Editing a minibinder against a DUF669 domain-containing protein

The target is a DUF669 domain-containing protein from a Planctomycetota bacterium.

Target sequence: MKLDFSTIEDSESFISIPEGTYLCRIAEVRESLTRDGSPRWSLRLEVAEGDYAGRTAAWDSLVFSERGLPRVKHVLALLGFDVTGTVELLPGDLVDLRARAQCMIEEYEDRLTGKRQRRLRVPYSGYESANGNGNGRHR

Starting minibinder: PDFEAVYRRYTPEGQELVADFVGFLQIIGVEDLRPEELRRQLRSWQRDFDKVDDAADRQIFSELAEALAQ

Folding the sequences together gives this model.
Amino acid sequence: MKLDFSTIEDSESFISIPEGTYLCRIAEVRESLTRDGSPRWSLRLEVAEGDYAGRTAAWDSLVFSERGLPRVKHVLALLGFDVTGTVELLPGDLVDLRARAQCMIEEYEDRLTGKRQRRLRVPYSGYESANGNGNGRHR
Amino acid sequence: PDFEAVYRRYTPEGQELVADFVGFLQIIGVEDLRPEELRRQLRSWQRDFDKVDDAADRQIFSELAEALAQ
């Protein structure tokens, strides 16, 4: 199957909020498989308060591959999960959890078209605990 | 398809959902999906669009999904 996105000019037309750090709620989680067959959970981060409340801030993916698991562990800890041992987890367990998320525009090159694209994204260490007194160690 | 032009055809409710859909495609890198996985994702999003009040919004997404699946 081929998808031709060469006529799609600019993904930033769908960027609904400025860059910044926002208190976000995980509004939904969508499951998919990477091309290599690893489970992937894509989190829709919705702004929870302020002038942009209710708007989607960014999507962020958790990839359950050997390479992706260190970030999964990091994010789960910030969401309040005990990650010192075995975690039993369903996508729905993340829904409605809150975190502060740094949302930054990222430029990337689409591998199929060679065109530069822009999206909002949470960097690797862009999450903070929602209120700092849940499971945070530095508050 | 021209996502900006398609976006403008939607009611406000539909516009919110299609913006979320486009953001989802961008973060997963739809060009890297196996064809059957893409179809599963399109069916999943169709179910969400089927809940939108405006019938034209639901039809616009059905057309978009067919174009993407080709």

Every structure and binding outcome here was predicted from a modeled interface, and none was measured.

The first trial made V22L/E31K/R40G, and of the starting design and this variant, the starting design was by far the better predicted binder. The variant could not be placed reliably on the target. Binder Val22 had rested against target Phe14, and binder Glu31 had made a backbone hydrogen bond to target Arg35. Glycine at binder position 40 may also have weakened the third helix.

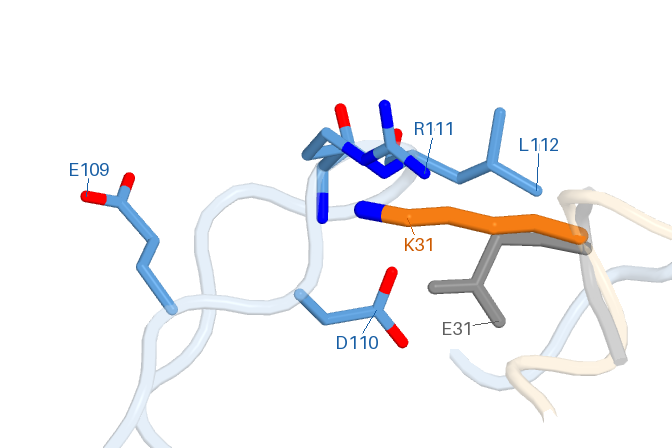
E31K laid onto the earlier pose near target Asp110 and Arg111, with the old side chain gray, the new one orange and target residues blue. Dashes in these pictures mark polar contacts in a single prediction; only those that persist from model to model count as bonds in the text.

The model suggested that D32N/L38P/L68S left affinity far lower than before. No dependable complex emerged. Asparagine could not keep binder Asp32's salt bridge with target Arg111, and proline within the third helix may have disrupted the fold.

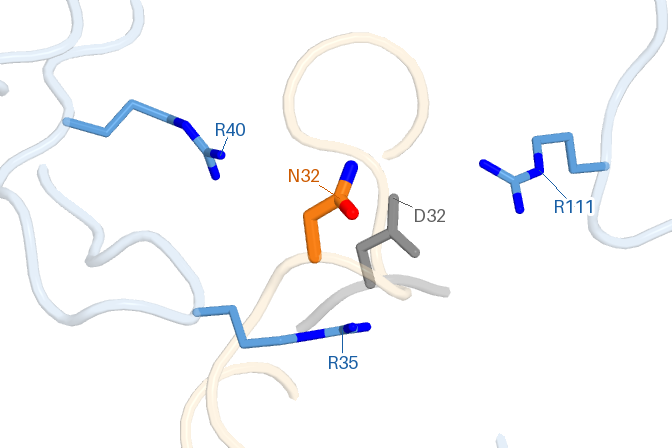
D32N with target Arg35, Arg40 and Arg111.

The L33I/E37Y/A69E variant was expected to bind much less tightly than the starting design. Its placement was uncertain. Binder Glu37 had lain against target Ser32 and Leu33, hydrogen bonding to the latter's backbone, and a bulky tyrosine may have fitted poorly there.

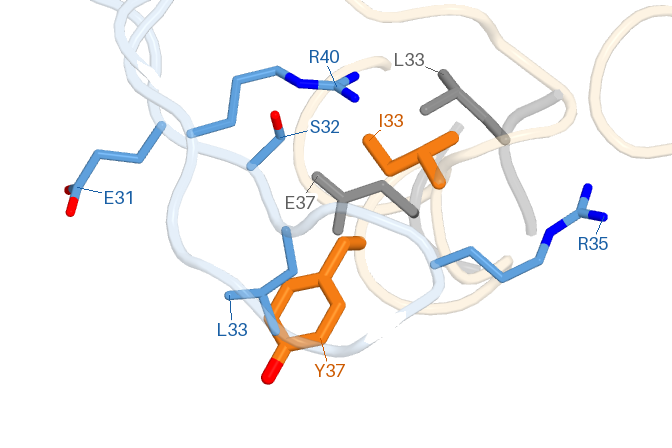
E37Y/L33I with target Ser32, Leu33 and Arg35.

Next came E4D/A19L/D20Q, which improved predicted binding. Binder Asp20, in the second helix, had formed a salt bridge with target Arg44 but sat near the like-charged target Glu28. Neutral Gln20 gave up the bridge and a hydrogen bond to target Thr56, yet escaped the repulsion while still touching target Arg44 and bonding through the backbone to Trp59. Binder Leu19 settled against target Phe14, which alanine had only grazed, and binder Asp4 met target Thr7. The pose also shifted, so no single edit could be credited. All three were carried forward.

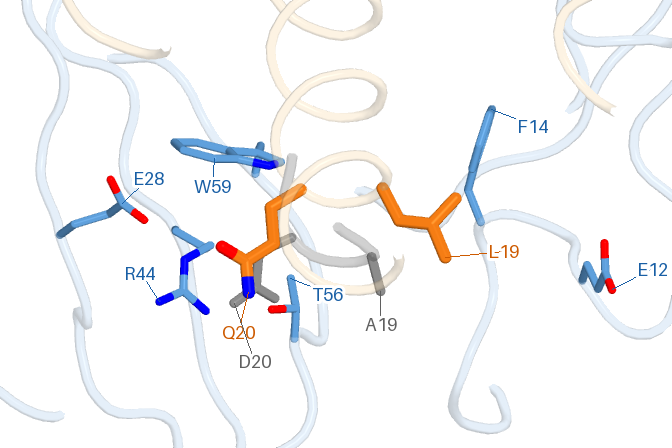
D20Q/A19L with target Phe14, Glu28, Arg44 and Trp59.

With F3V/R8D/L33F, computed binding stayed about where it was, and the edits were not kept. In the first helix, binder Val3 touched target Phe14, whereas Phe3 had touched target Phe5 and Ile8, perhaps an even hydrophobic trade. Binder Phe33 made a backbone hydrogen bond to target Arg35, and position 8 had no lasting contact either way.

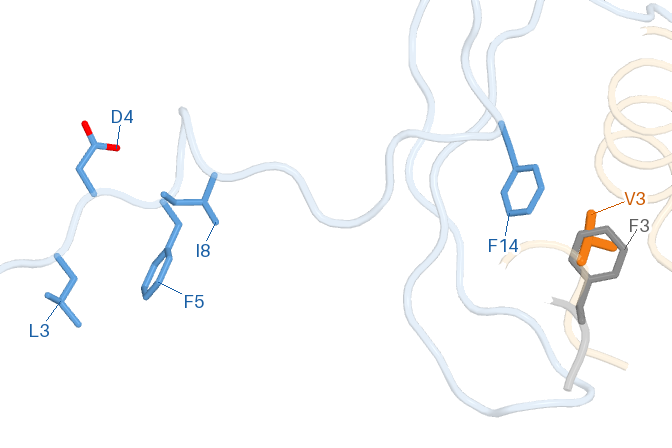
F3V with target Phe5, Ile8 and Phe14.

Between the best design so far and the R34K/D48L/L64E variant, the former was much the stronger predicted binder. The variant had no reliable placement. Leucine could not replace binder Asp48's salt bridge with target Arg30, and glutamate put a charge where binder Leu64 had touched target Leu3. Either could have been costly.

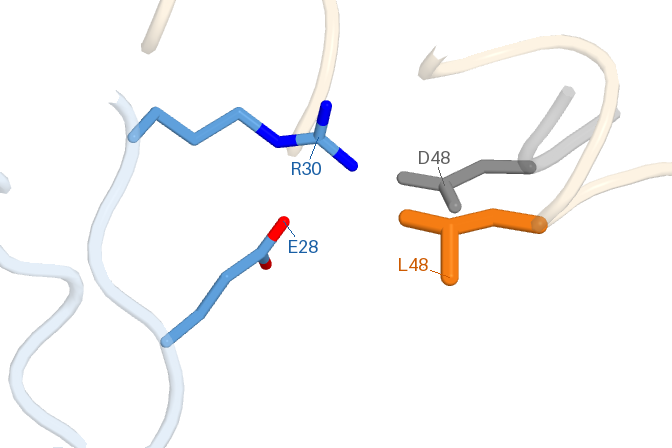
D48L with target Glu28 and Arg30.

The model indicated that Q20F/I28L/R40K lowered affinity sharply. It found no convincing complex. Phenylalanine may have been too bulky for binder Gln20's place beside target Arg44, while leucine changed the shape of binder Ile28, which had leaned on target Arg40.

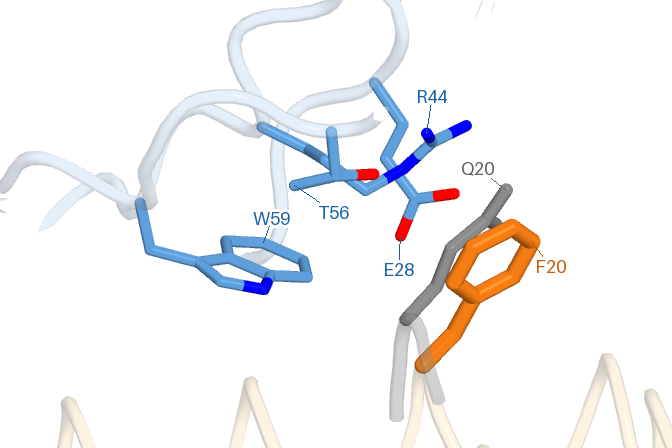
Q20F with target Glu28, Arg44 and Trp59.

The E31N/R34A/E63D variant was expected to bind about as well as the best design so far, and was not adopted. The binder loop lost Glu31's salt bridge with target Arg111, along with the hydrogen bonds from positions 31, 32 and 34 to target Arg35. These polar contacts apparently contributed little overall.

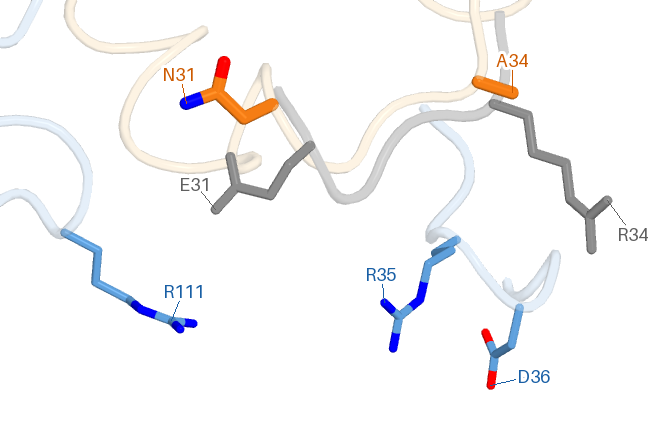
E31N/R34A with target Arg35, Asp36 and Arg111.

The next trial made Y7N/L33Y/D48I, which greatly worsened predicted binding. Binder Ile48 only brushed target Arg30, so the salt bridge was gone. Binder Tyr33 reached target Ser32 and Arg40, but the pose shifted, separating binder Ile28 from target Arg40 and binder Phe24 from target Ser42. Both hydrophobic replacements for binder Asp48 had now accompanied large losses, suggesting that its charge mattered.

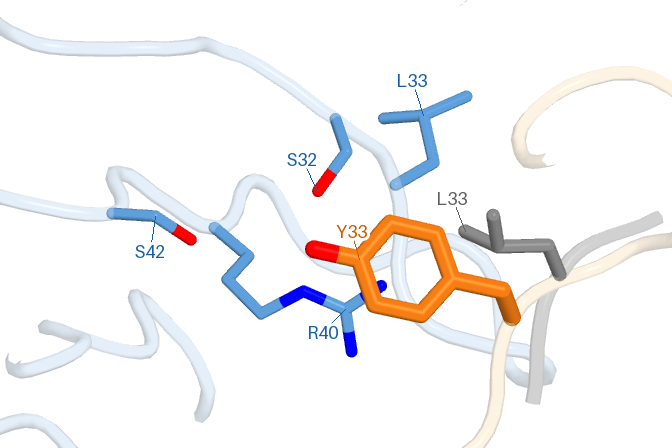
L33Y with target Ser32, Arg40 and Ser42.

With F3M/I28E/R40K, computed binding became much worse. Yet binder Glu28 gained a salt bridge with target Arg40 and hydrogen bonds to target Ser32 and Ser42, and binder Met3 touched target Phe14. These contacts did not explain the loss, though stripping water from a carboxylate can cost more than its new bonds repay.

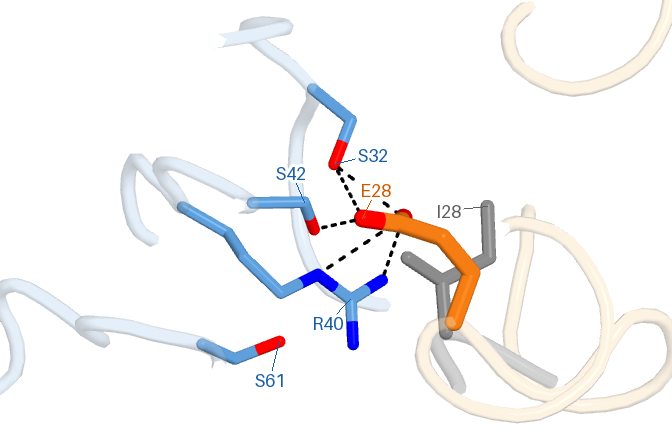
I28E with target Ser32, Arg40 and Ser42.

Of the best design so far and the V18F/D53E variant, the better predicted binder was the variant, which was carried forward. Neither edited residue held a lasting target contact, although binder Tyr7 regained the contact with target Phe14 that it had lost in the earlier shift. Any benefit was probably indirect.

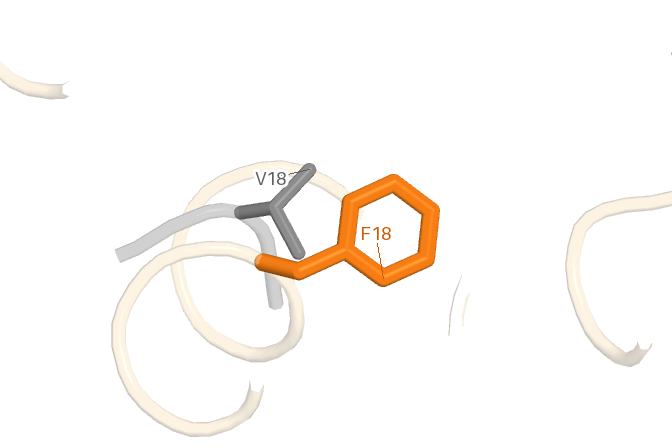
V18F, with no target residue close enough to be drawn.

The model suggested that Q26R/I28M/E37R left affinity lower than before. Binder Arg26 kept glutamine's hydrogen bonds to target Tyr108 and Arg119 and added others, including to target Gln117. However, binder Met28 only skimmed target Arg40, and binder Arg37 lost contact with target Ser32. The looser fit may have outweighed the new bonds.

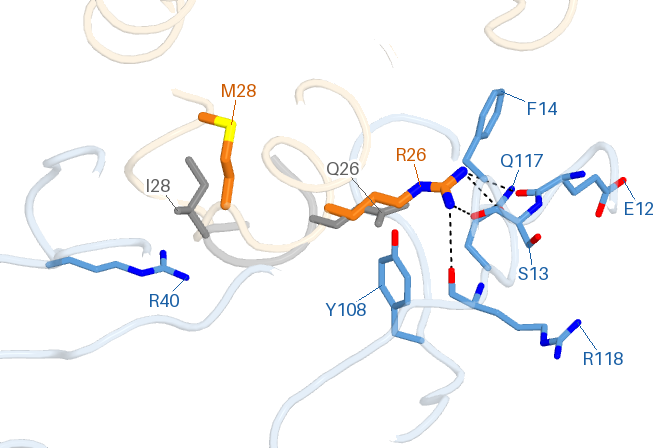
Q26R/I28M with target Arg40, Tyr108 and Gln117.

The Y10L/V22Y/A65I variant was expected to bind more tightly than the best design so far, and took its place. Binder Val22 had touched only target Phe14. Tyr22 kept that contact and hydrogen bonded to target Tyr108 and Asp110, a plausible source of the gain, since its ring suits a hydrophobic neighbor and its hydroxyl suits polar ones. Binder positions 10 and 65 made no lasting target contact, but indirect effects remained possible. Elsewhere, binder Asp4 gained a salt bridge with target Lys115.

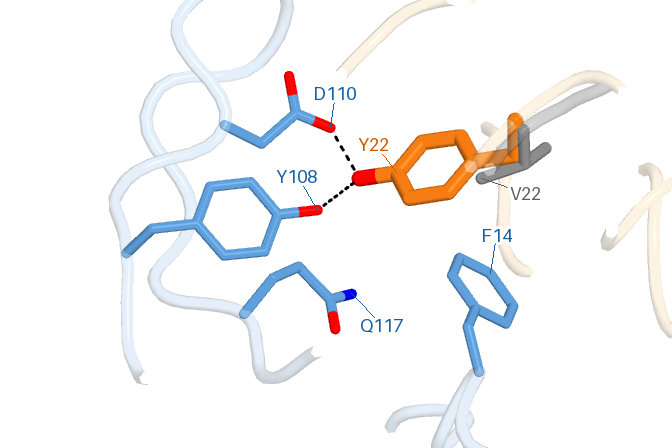
V22Y with target Phe14, Tyr108 and Asp110.

Then came P1Y/Y7E/F24Q, which severely weakened predicted binding. The variant could not be positioned with confidence. Binder Phe24 had nestled against target Arg30, Ser42 and Trp59, and binder Tyr7 against target Glu12 and Phe14. Polar replacements probably covered these surfaces poorly.

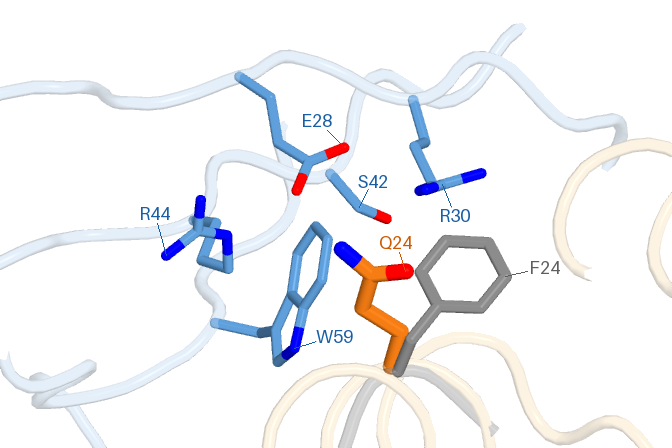
F24Q laid onto the earlier pose, with target Arg30, Ser42 and Trp59.

For D4E/Q26W, computed binding fell steeply. Binder Glu4 kept the salt bridge with target Lys115 but came near the like-charged target Glu9. Binder Trp26 still touched target Tyr108 but lost the backbone hydrogen bond to target Arg119. Both larger side chains may have fitted less well.

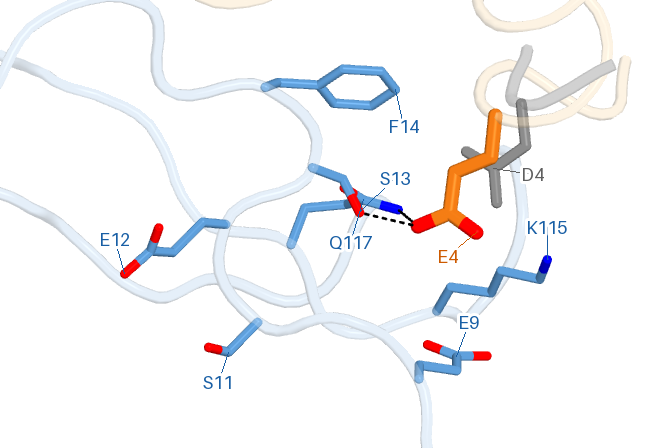
D4E with target Glu9, Phe14 and Lys115.

Compared with the Y7L/Y22L/F24G variant, the best design so far was by far the better predicted binder. No trustworthy complex was obtained. The edits removed the binder rings facing target Phe14 and Trp59, along with Tyr22's hydrogen-bonding hydroxyl, and glycine may also have loosened the second helix.

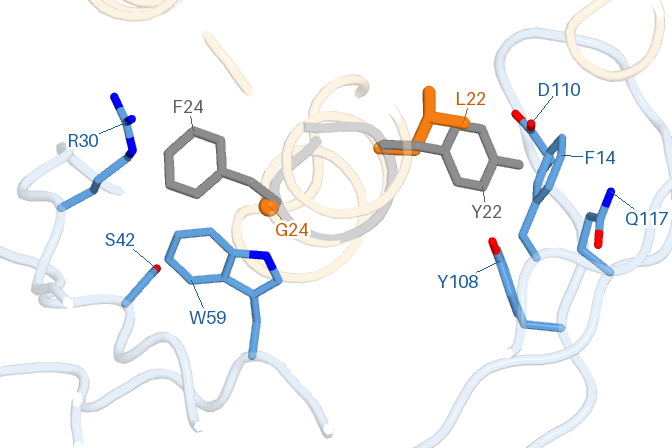
Y22L/F24G laid onto the earlier pose, with target Phe14, Trp59 and Tyr108.

The model indicated that R8Y/V30L/W45E left affinity far lower. The variant's position was unresolved. Binder Arg8 had by now formed salt bridges with target Glu9 and Glu12, binder Val30 had touched target Leu112, and binder Trp45 had covered target Arg30 and Trp59. Trading that large ring for a charge was a likely contributor.

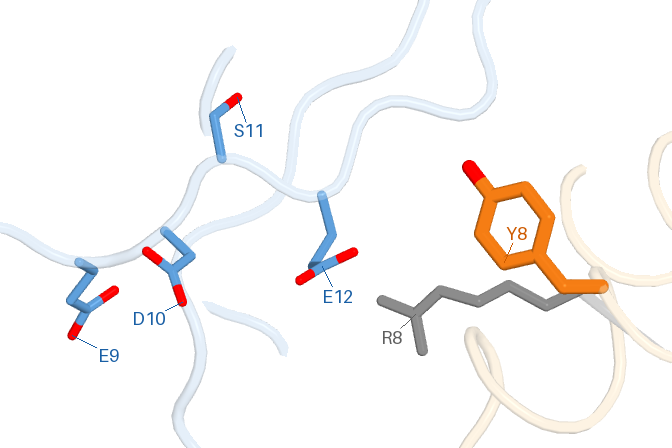
R8Y with target Glu9, Asp10 and Glu12.

The R8K/W45F variant was expected to bind less tightly than the best design so far. Despite its positive charge, binder Lys8 kept none of arginine's contacts with the acidic target loop. The smaller binder Phe45 touched target Arg30 but no longer Trp59. Either loss could have explained the decline.

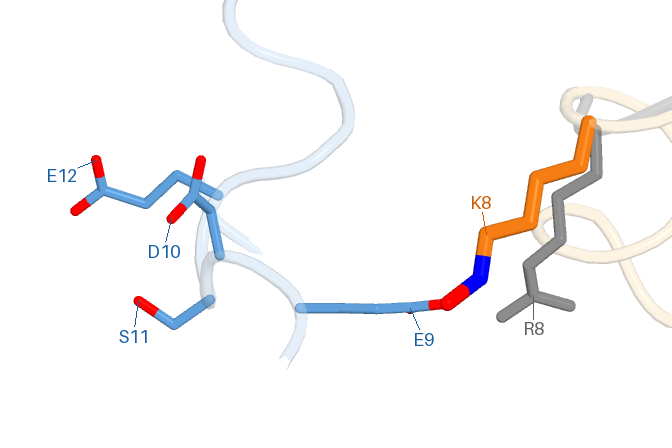
R8K with target Glu9, Asp10 and Glu12.

The best design overall carried E4D/Y10L/V18F/A19L/D20Q/V22Y/D53E/A65I. It was predicted to bind far better than the start, with a confidently modeled interface.

Final sequence: PDFDAVYRRLTPEGQELFLQFYGFLQIIGVEDLRPEELRRQLRSWQRDFDKVEDAADRQIFSELIEALAQ

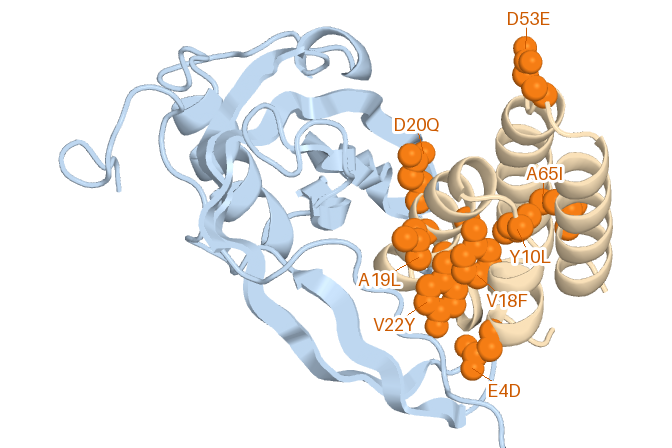
The whole final complex, with the target pale blue, the binder pale orange and side chains that differ from the start as orange spheres.

The predictions favored covering two aromatic target residues, although edits came in groups and individual preferences remain inferences. Target Phe14 was surrounded by binder Phe3, Tyr7, Phe18, Leu19 and Tyr22, the last also bonding to target Tyr108 and Asp110. Target Trp59 was covered by binder Phe24, Ile27 and Trp45. Around these hydrophobic patches, the favored binder residues were a neutral glutamine at 20 near target Glu28, glutamine at 26 beside target Arg119, isoleucine at 28 against target Arg40, and aspartates at 4 and 48 facing target Lys115 and Arg30. Binder Arg8 suited the acidic target loop in the final pose, though it had been dispensable earlier.

The predictions argued against shrinking the binder's rings at 24 and 45, enlarging 26, replacing Ile28, making 48 hydrophobic, or putting proline or glycine into its helices. Binder positions 31 and 34 tolerated asparagine and alanine, and extra hydrogen bonds alone did not ensure better predicted binding.